Mutating a minibinder against cytochrome oxidase complex assembly protein 1

The target, possibly a single domain, was cytochrome oxidase complex assembly protein 1 from Chironomini: MISNRALWKTSVYIAIGGMTSVMIMRSILKDRVRKTEYYREAFKKLRAHEGAQFLLGEPIKEAGFDIGKPNYADAKEAYFEIGVKGPKNIGKMYFWAVSENEKWTIDRLELELRNDDKRLAIVKKAHDAEVVKNE

The starting design was a 65-residue minibinder: QEEERERLEELIREFIAVSRAAREAFLRPGDSDPPGLAKLIQLQEAYEEATEELFKSALKEAEEQ

In silico complex, binder last:
């Protein structure tokens, strides 16, 4: 005889285990994103940019990020919103990466400071329709 | 009611299936990037949603106790 109490207890145990597993999976995914070429290229470009250096100060470090929407990655493109910080300020880096011939490049990179909704364009994308002049 | 019980049992089965897939993909040895990060993100999102549905069902069951 399966009672509602037994089913309820089983569901609670499974849900608790599931929540713990979600936390672990999020941590694993974050570590894997940090090892990607596009994550490393994004920070390289951010740290080399004089405007970003001025606004955040040096050294520029990661201030955390979440896994899930709106962040996205597949074999050909990636988009991430990454917290960034320096001695002067804290903000968020937005980057769009594309893969060509299995090599990742940063197509667009923007920095937004916590206390300002304006975004600084660090890597600007040319209009797509005119980027492919000669195939 | 028997419909609510069947719903909860189905949610548990779905959670177990997603959990098995996620465990196999996430616990592989090394730091390789198998089928791409996108698949791992999709599996994590599915696992998270299955977990949330199970919590909702468990909470509804507790309120009806």
């Amino acid at each position: 005889m399966i009672s509602n109490r037994a089913l309820w207890k089983t569901s609670v145990y499974i849900a608790i285990g599931g929540m713990t597993s979600v936390m672990i999976m999020r941590s694993i995914l974050k570590d894997r994103v940090r090892k990607t070429e596009y994550y490393r290229e994004a920070f390289k470009k951010l740290r080399a940019h004089e405007g970003a250096q001025f606004l955040l100060g040096e050294p520029i470090k990661e201030a955390g990020f979440d896994i899930g929407k709106p962040n996205y990655a597949d074999a050909k493109e990636a988009y991430f919103e990454i917290g960034v910080k320096g001695p002067k300020n804290i903000g968020k880096m937005y980057f769009w990466a594309v893969s060509e011939n299995e090599k990742w490049t940063i197509d667009r990179l923007e920095l937004e400071l916590r206390n300002d909704d304006k975004r600084l364009a660090i890597v600007k994308k040319a209009h797509d329709a005119e980027v492919v002049k000669n195939e | 009611q028997e419909e609510e019980r069947e719903r909860l049992e189905e949610l548990i089965r779905e959670f177990i299936a997603v959990s098995r897939a996620a465990r196999e993909a996430f616990l592989r040895p090394g730091d390789s990037d198998p089928p791409g990060l996108a698949k791992l993100i999709q599996l994590q999102e599915a696992y998270e949603e299955a977990t949330e549905e199970l919590f909702k069902s468990a909470l509804k069951e507790a309120e009806e106790q």

The site ran along the target's largely hydrophobic N-terminal helical stretch, from Leu7 and Trp8 past Gly18 to Met25, Arg26 and Arg32, and took in loop residues from Ile67 to Asp74. All structures and binding effects here were computed, and none was measured. Mutations were always in the binder, each mutant being made from the best design so far.

1. Ala38His/Leu40Ile/Phe55Tyr was predicted to weaken binding. All three positions lay in the binder's second helix, but neither the start nor the mutant could be placed reliably on the target, so contacts offered no explanation.

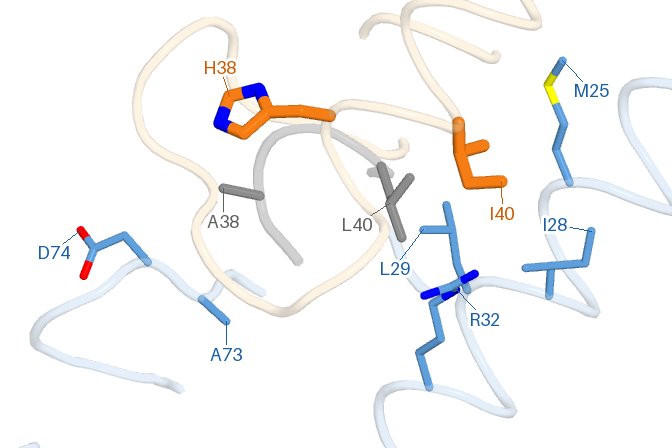
Leu40Ile and Ala38His near target Leu29, Arg32, Ala73 and Asp74, with old side chains gray, new ones orange and target residues blue. Only one of the repeated predictions is pictured each time, with dashes for its possible hydrogen bonds; the text counts only contacts that most of the models share.

2. Arg5Tyr/Thr51Ile/Ala62Met was compared with the start, and its predicted binding was worse. These changes, spread over both helices, left the binding mode unresolved, and the start was retained.

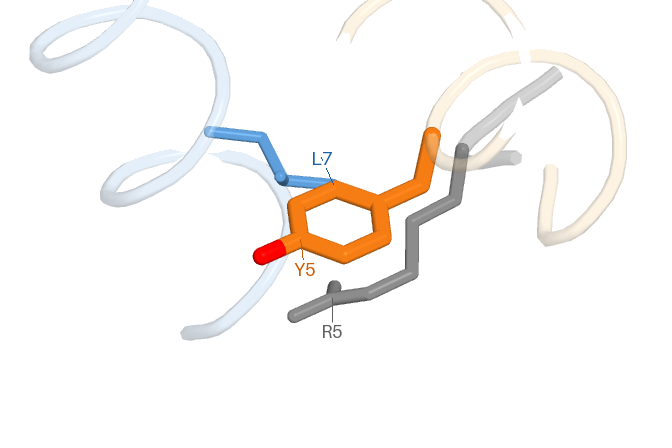
Arg5Tyr near target Leu7, with the old binder laid onto the new pose.

3. Relative to the start, Asp31Pro strengthened the modelled association and was kept. The binder now took up a defined position, with this loop proline just grazing target Arg32. So slight a contact explained little; proline may instead have helped by stiffening the loop between the helices.

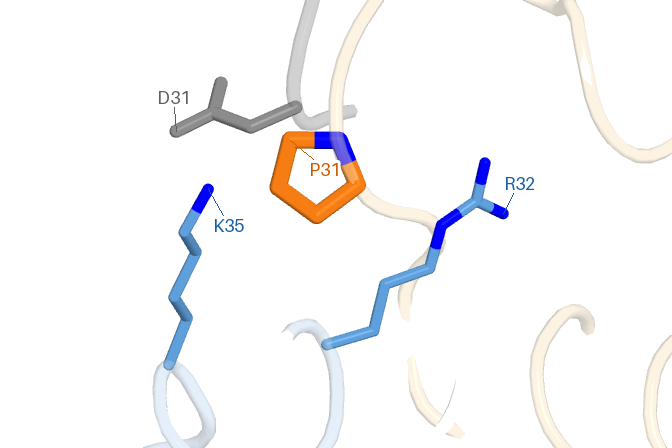
Asp31Pro near target Arg32 and Lys35.

4. Ala22Phe/Ala38Met/Glu52Ile was computed to be strongly affinity-lowering. Ala22 had brushed target Met25, Ala38 had rested against target Asp74, and Glu52 had lacked a steady partner. The mutant lost its defined placement, perhaps because larger side chains crowded the alanine sites.

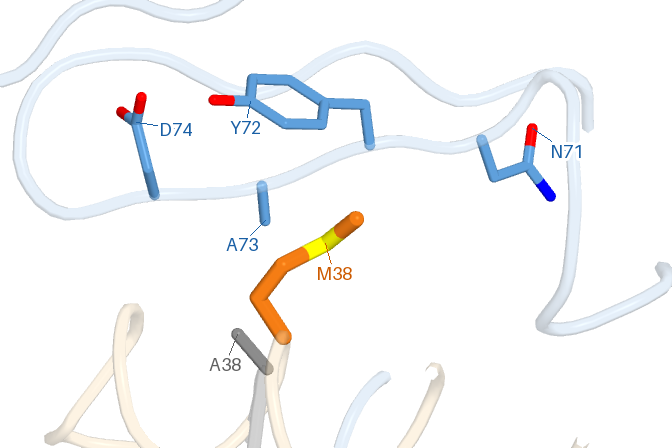
Ala38Met beside target Asn71, Tyr72, Ala73 and Asp74.

5. Gly30Asp/Tyr47Trp greatly weakened predicted binding. Gly30 had skimmed target Arg32, while Tyr47 had covered target Gly18, Ser21, Val22 and Met25, hydrogen-bonding to the serine. No reliable complex emerged. Replacing glycine may have strained the binder's loop, but the two effects could not be separated.

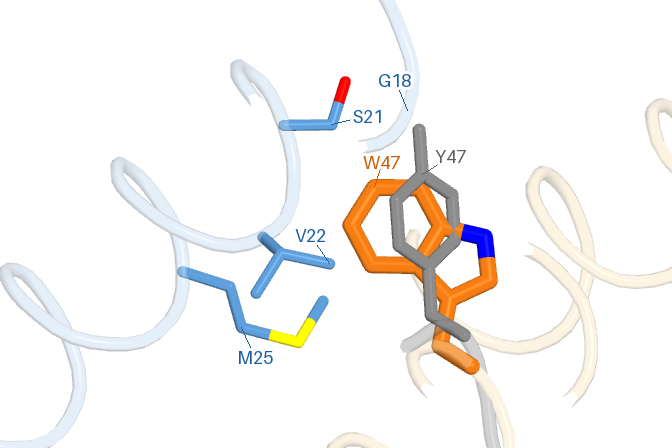
Tyr47Trp among target Gly18, Ser21, Val22 and Met25.

6. Phe15Thr/Pro35Glu/Tyr47Trp was predicted to bind worse than the best design so far. Phe15 had lain against target Ile14 and Gly18, and Pro35 against target Ala75. The mutant's placement was uncertain, but threonine probably could not cover the surface that a glycine leaves open on a helix.

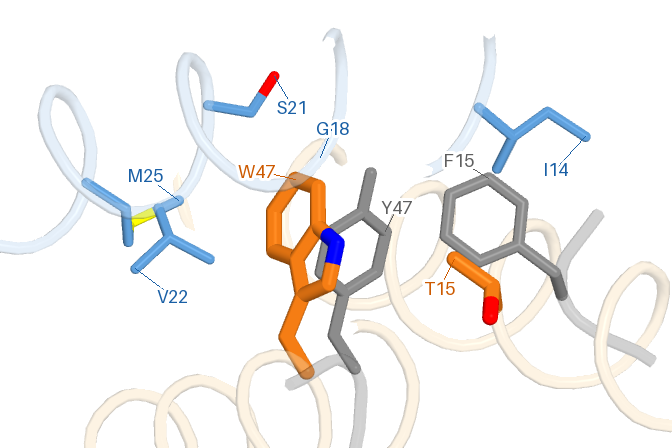
Tyr47Trp and Phe15Thr with target Ile14, Gly18, Ser21, Val22 and Met25.

7. Glu9Trp/Leu37Ser/Ala58Ile sharply weakened the modelled association. The original residues had met target Leu7, Val33 and Ser11, respectively, and the mutant found no clear position. Lost hydrophobic packing at 37 and crowding at 58 were both plausible causes.

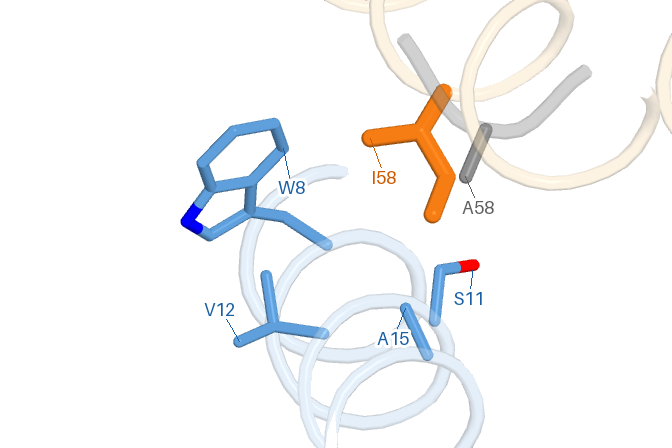
Ala58Ile facing target Trp8, Ser11, Val12 and Ala15.

8. Phe15Leu/Glu48Ala/Glu61Arg was computed to lower affinity. Glu48 had contacted target Val22 and formed a salt bridge with target Arg26, which alanine could not replace. The mutant also gave up the ring over target Gly18 and reversed a charge beside target Trp8. Without a dependable model, the cause stayed open.

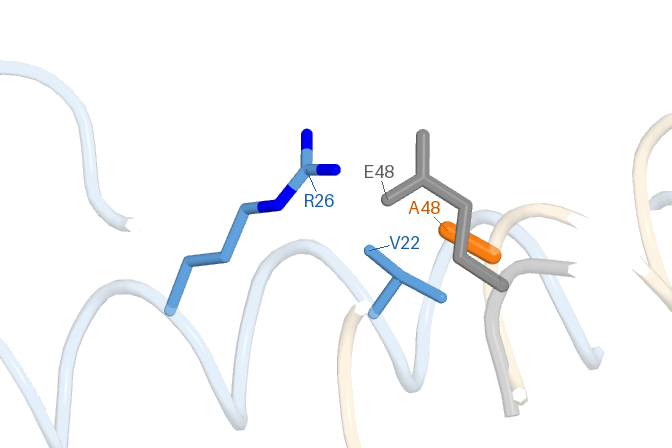
Glu48Ala with target Val22 and Arg26.

9. Ile12Leu/Gln44Leu/Thr51Ser greatly strengthened predicted binding and was carried forward. Leu44 kept target Met25 and Arg26 as partners and exchanged Leu29 for Val22. Leu12 remained peripheral, while Ser51 retained target Gly18 but lost Ala15 and Met19. Elsewhere, binder Leu37 reached target Ala73, binder Ala38 made a backbone hydrogen bond to that alanine, and binder Leu54 met target Ala15. Binder Leu40 left target Arg32, and the hydrogen bond to target Ser21 disappeared. Leucine plausibly suited its greasy surroundings better than glutamine, though no mutation was tested alone.

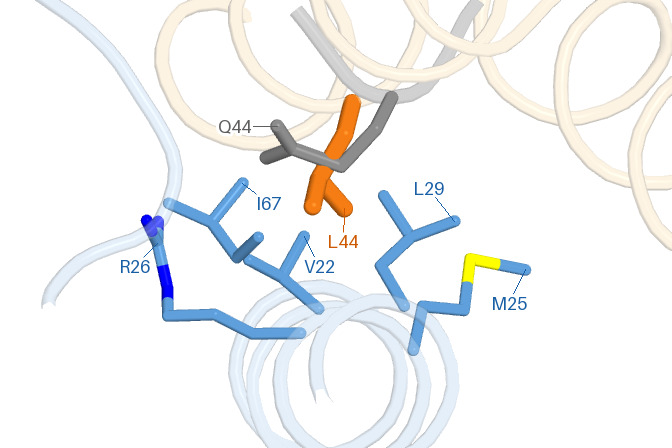
Gln44Leu among target Val22, Met25, Arg26, Leu29 and Ile67.

10. Glu52Asp was set against this new best, and its predicted binding was far worse. Glu52 had only grazed target Met19, so contacts hardly explained why the complex became ill-defined. Aspartate's poorer helix propensity may have unsettled the second helix.

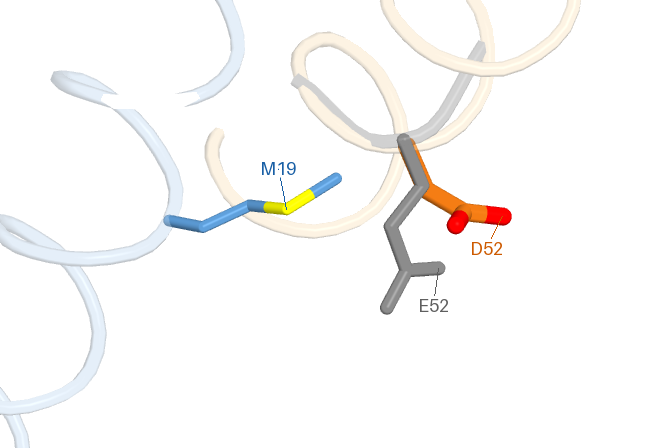
Glu52Asp beside target Met19.

11. Leu8Ile/Ala58Asp/Ala62Phe severely weakened the modelled association. All three original residues had contacted target Trp8, with Ala58 also against target Ser11 and Val12. The mutant could not be placed with confidence; a charge or extra bulk may have been hard to accommodate in this snug patch.

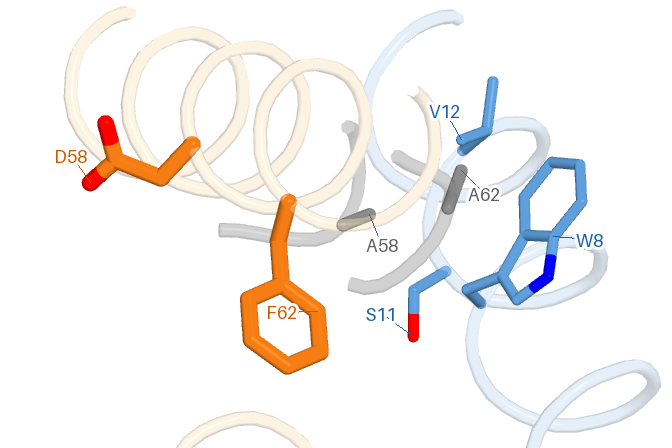
Ala58Asp and Ala62Phe near target Trp8, Ser11 and Val12, with the mutant laid onto the earlier pose.

12. Leu37Phe/Ala38Leu/Leu54His came out as strongly affinity-lowering in the prediction. Leu37 had nestled among target Leu29, Val33 and Ala73, Ala38 against the target loop, and Leu54 against target Ser11, Ile14 and Ala15. Bulk near that loop, or polar histidine on a mostly apolar surface, might explain why no clear binding mode survived.

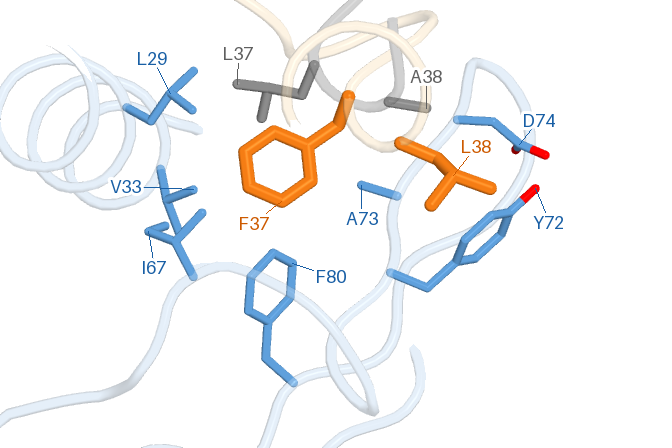
Leu37Phe and Ala38Leu near target Leu29, Val33, Ala73, Asp74 and Phe80.

13. Leu44Asp/Glu48Trp/Ala58Thr greatly weakened predicted binding. It put a carboxylate where leucine had met target Val22 and Met25, removed the acid paired with target Arg26, and added a branched residue near target Trp8. Any of these could have cost the binder its settled position.

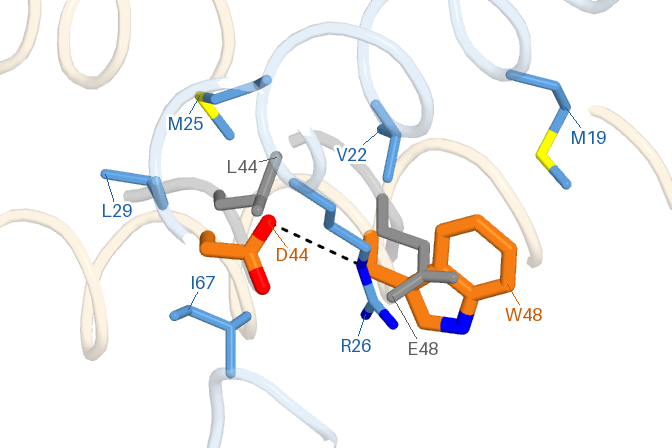
Leu44Asp and Glu48Trp near target Met19, Val22, Met25 and Arg26.

14. Gly36Ala/Ile41Asp was predicted to bind better and became the best design so far. Ala36 lightly met target Ala73 and Asp74, where glycine had made no lasting contact, and Asp41 lay against target Ile67 as isoleucine had. Binder Phe26 gained target Arg32, and binder Leu37 gained target Ile67 and Tyr72. Binder Ala38 lost its backbone hydrogen bond, and Ala58 its contact with target Val12. The benefit may have come from reseating the loop end of the binder.

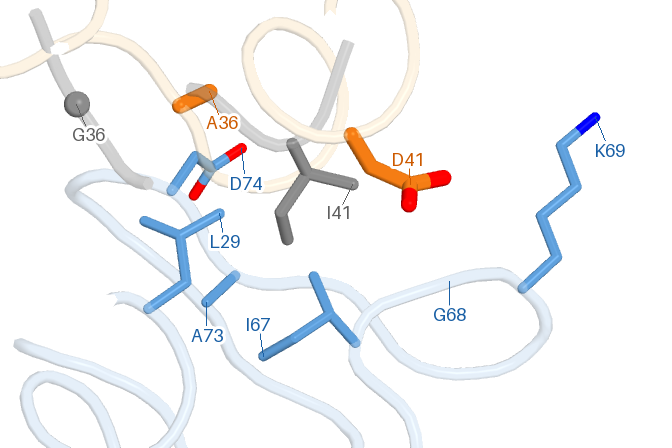
Ile41Asp and Gly36Ala near target Ile67, Lys69, Ala73 and Asp74.

15. Relative to that design, Gln1His/Leu8Phe sharply weakened the computed association. Gln1 had merely brushed target Asn4, whereas Leu8 had fitted among target Leu7, Trp8 and Ser11. An oversized ring at 8 seemed the likelier cause, though the mutant gave no trustworthy structure.

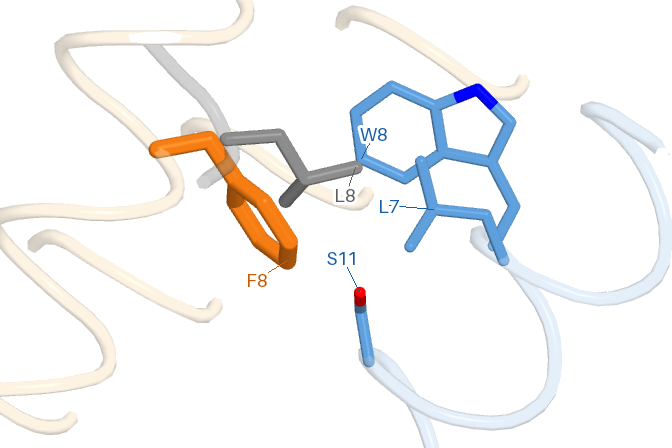
Leu8Phe with target Leu7, Trp8 and Ser11.

16. Phe15Thr/Ala21Glu/Arg28Ser was predicted to be strongly affinity-lowering. Of the three, only Phe15 had steadily contacted the target, at Ile14 and Gly18. The mutant's position was indeterminate, and suspicion again fell on the missing ring.

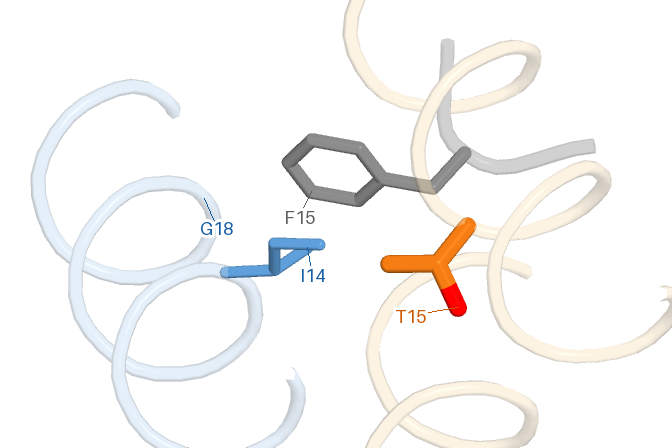
Phe15Thr opposite target Ile14 and Gly18.

17. Arg23Glu/Leu44Tyr greatly weakened modelled binding. Arg23 had just reached target Met25, while Leu44 had sat against target Met25 and Arg26. No convincing complex remained, perhaps because tyrosine was too large, although the charge reversal could also have mattered.

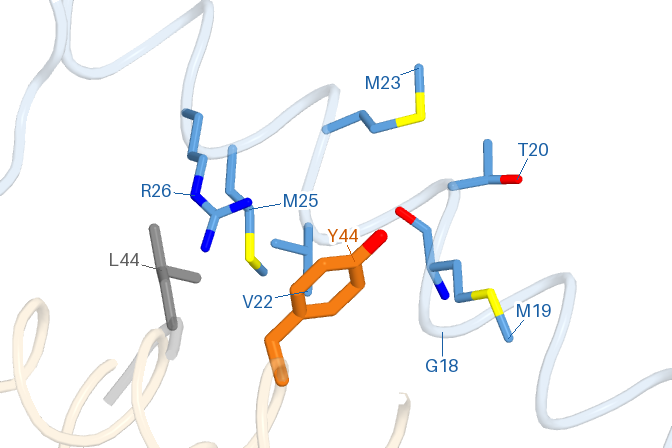
Leu44Tyr near target Val22, Met25 and Arg26, with the mutant laid onto the earlier pose.

18. Glu6Arg/Tyr47Trp/Glu61Leu was predicted to bind better than the best design so far and was kept. Position 6 had no steady target partner before or after. Trp47 covered the same target residues as tyrosine, Leu61 kept target Trp8 and added Asn4, and binder Ser51 gained target Met19. A broader ring and a more hydrophobic partner for the target's tryptophan may both have helped. Tyr47Trp had earlier lost in different company, when tyrosine still had a hydrogen bond to give up.

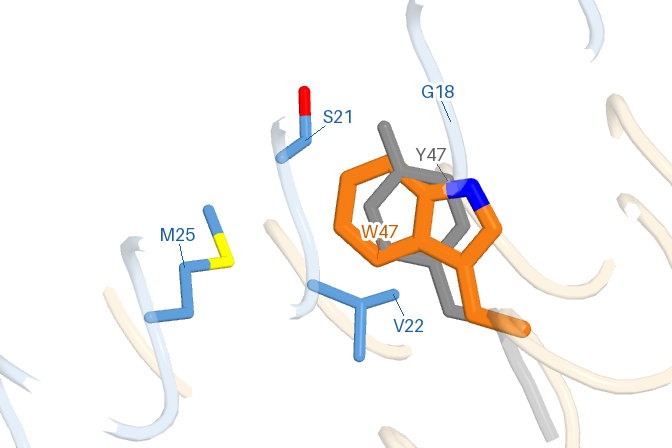
Tyr47Trp against target Gly18, Ser21, Val22 and Met25.

19. Arg23Phe/Ala38Met weakened the predicted association and was dropped. Phe23 pressed against target Met25, which arginine had only skimmed, and Met38 grazed target Tyr72, where alanine had lacked a steady partner. The added contacts did not explain the loss.

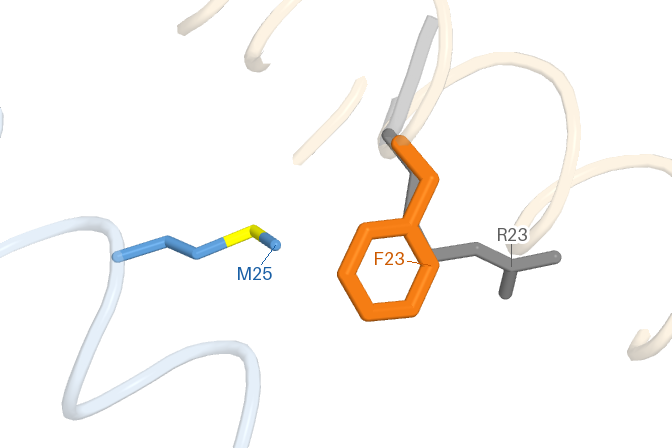
Arg23Phe beside target Met25.

The best design overall was mutant 18, predicted to bind far better than the start and with a confidently modelled interface: QEEERRRLEELLREFIAVSRAAREAFLRPGPSDPPALAKLDQLLEAWEEASEELFKSALKLAEEQ

It carried Glu6Arg/Ile12Leu/Asp31Pro/Gly36Ala/Ile41Asp/Gln44Leu/Tyr47Trp/Thr51Ser/Glu61Leu.

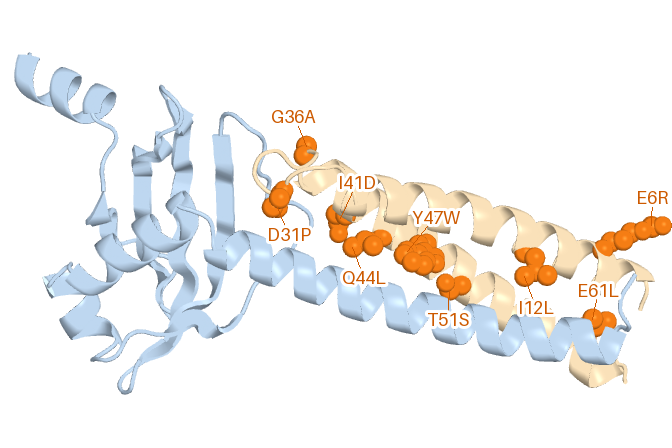
The final complex, with the target pale blue, the binder pale orange and side chains that differ from the start as orange spheres.

For this target, the predictions favored a long hydrophobic face matched in size to the target helix. Binder aromatics Phe15 and Trp47 and small Ser51 surrounded target Gly18, while binder Leu54 and Phe55 flanked target Ala15. Binder Leu8 and Leu61, with alanines at 58 and 62, accommodated target Trp8. At the other end, binder Leu44 and Phe26 met target Met25, and binder Leu37 lodged between the target's helix and loop. Polar anchors included binder Glu48, paired with target Arg26, and binder Arg5, hydrogen-bonded to target Asn4 and the Ile2 backbone.

The predictions also favored proline at binder position 31 and glutamate over aspartate at 52, the only preferences tested singly. Less certainly, they argued against enlarging the alanines at 38, 58 and 62, replacing the leucines at 8, 37 and 44 with aromatic or polar residues, and removing the ring at 15 or the acid at 48.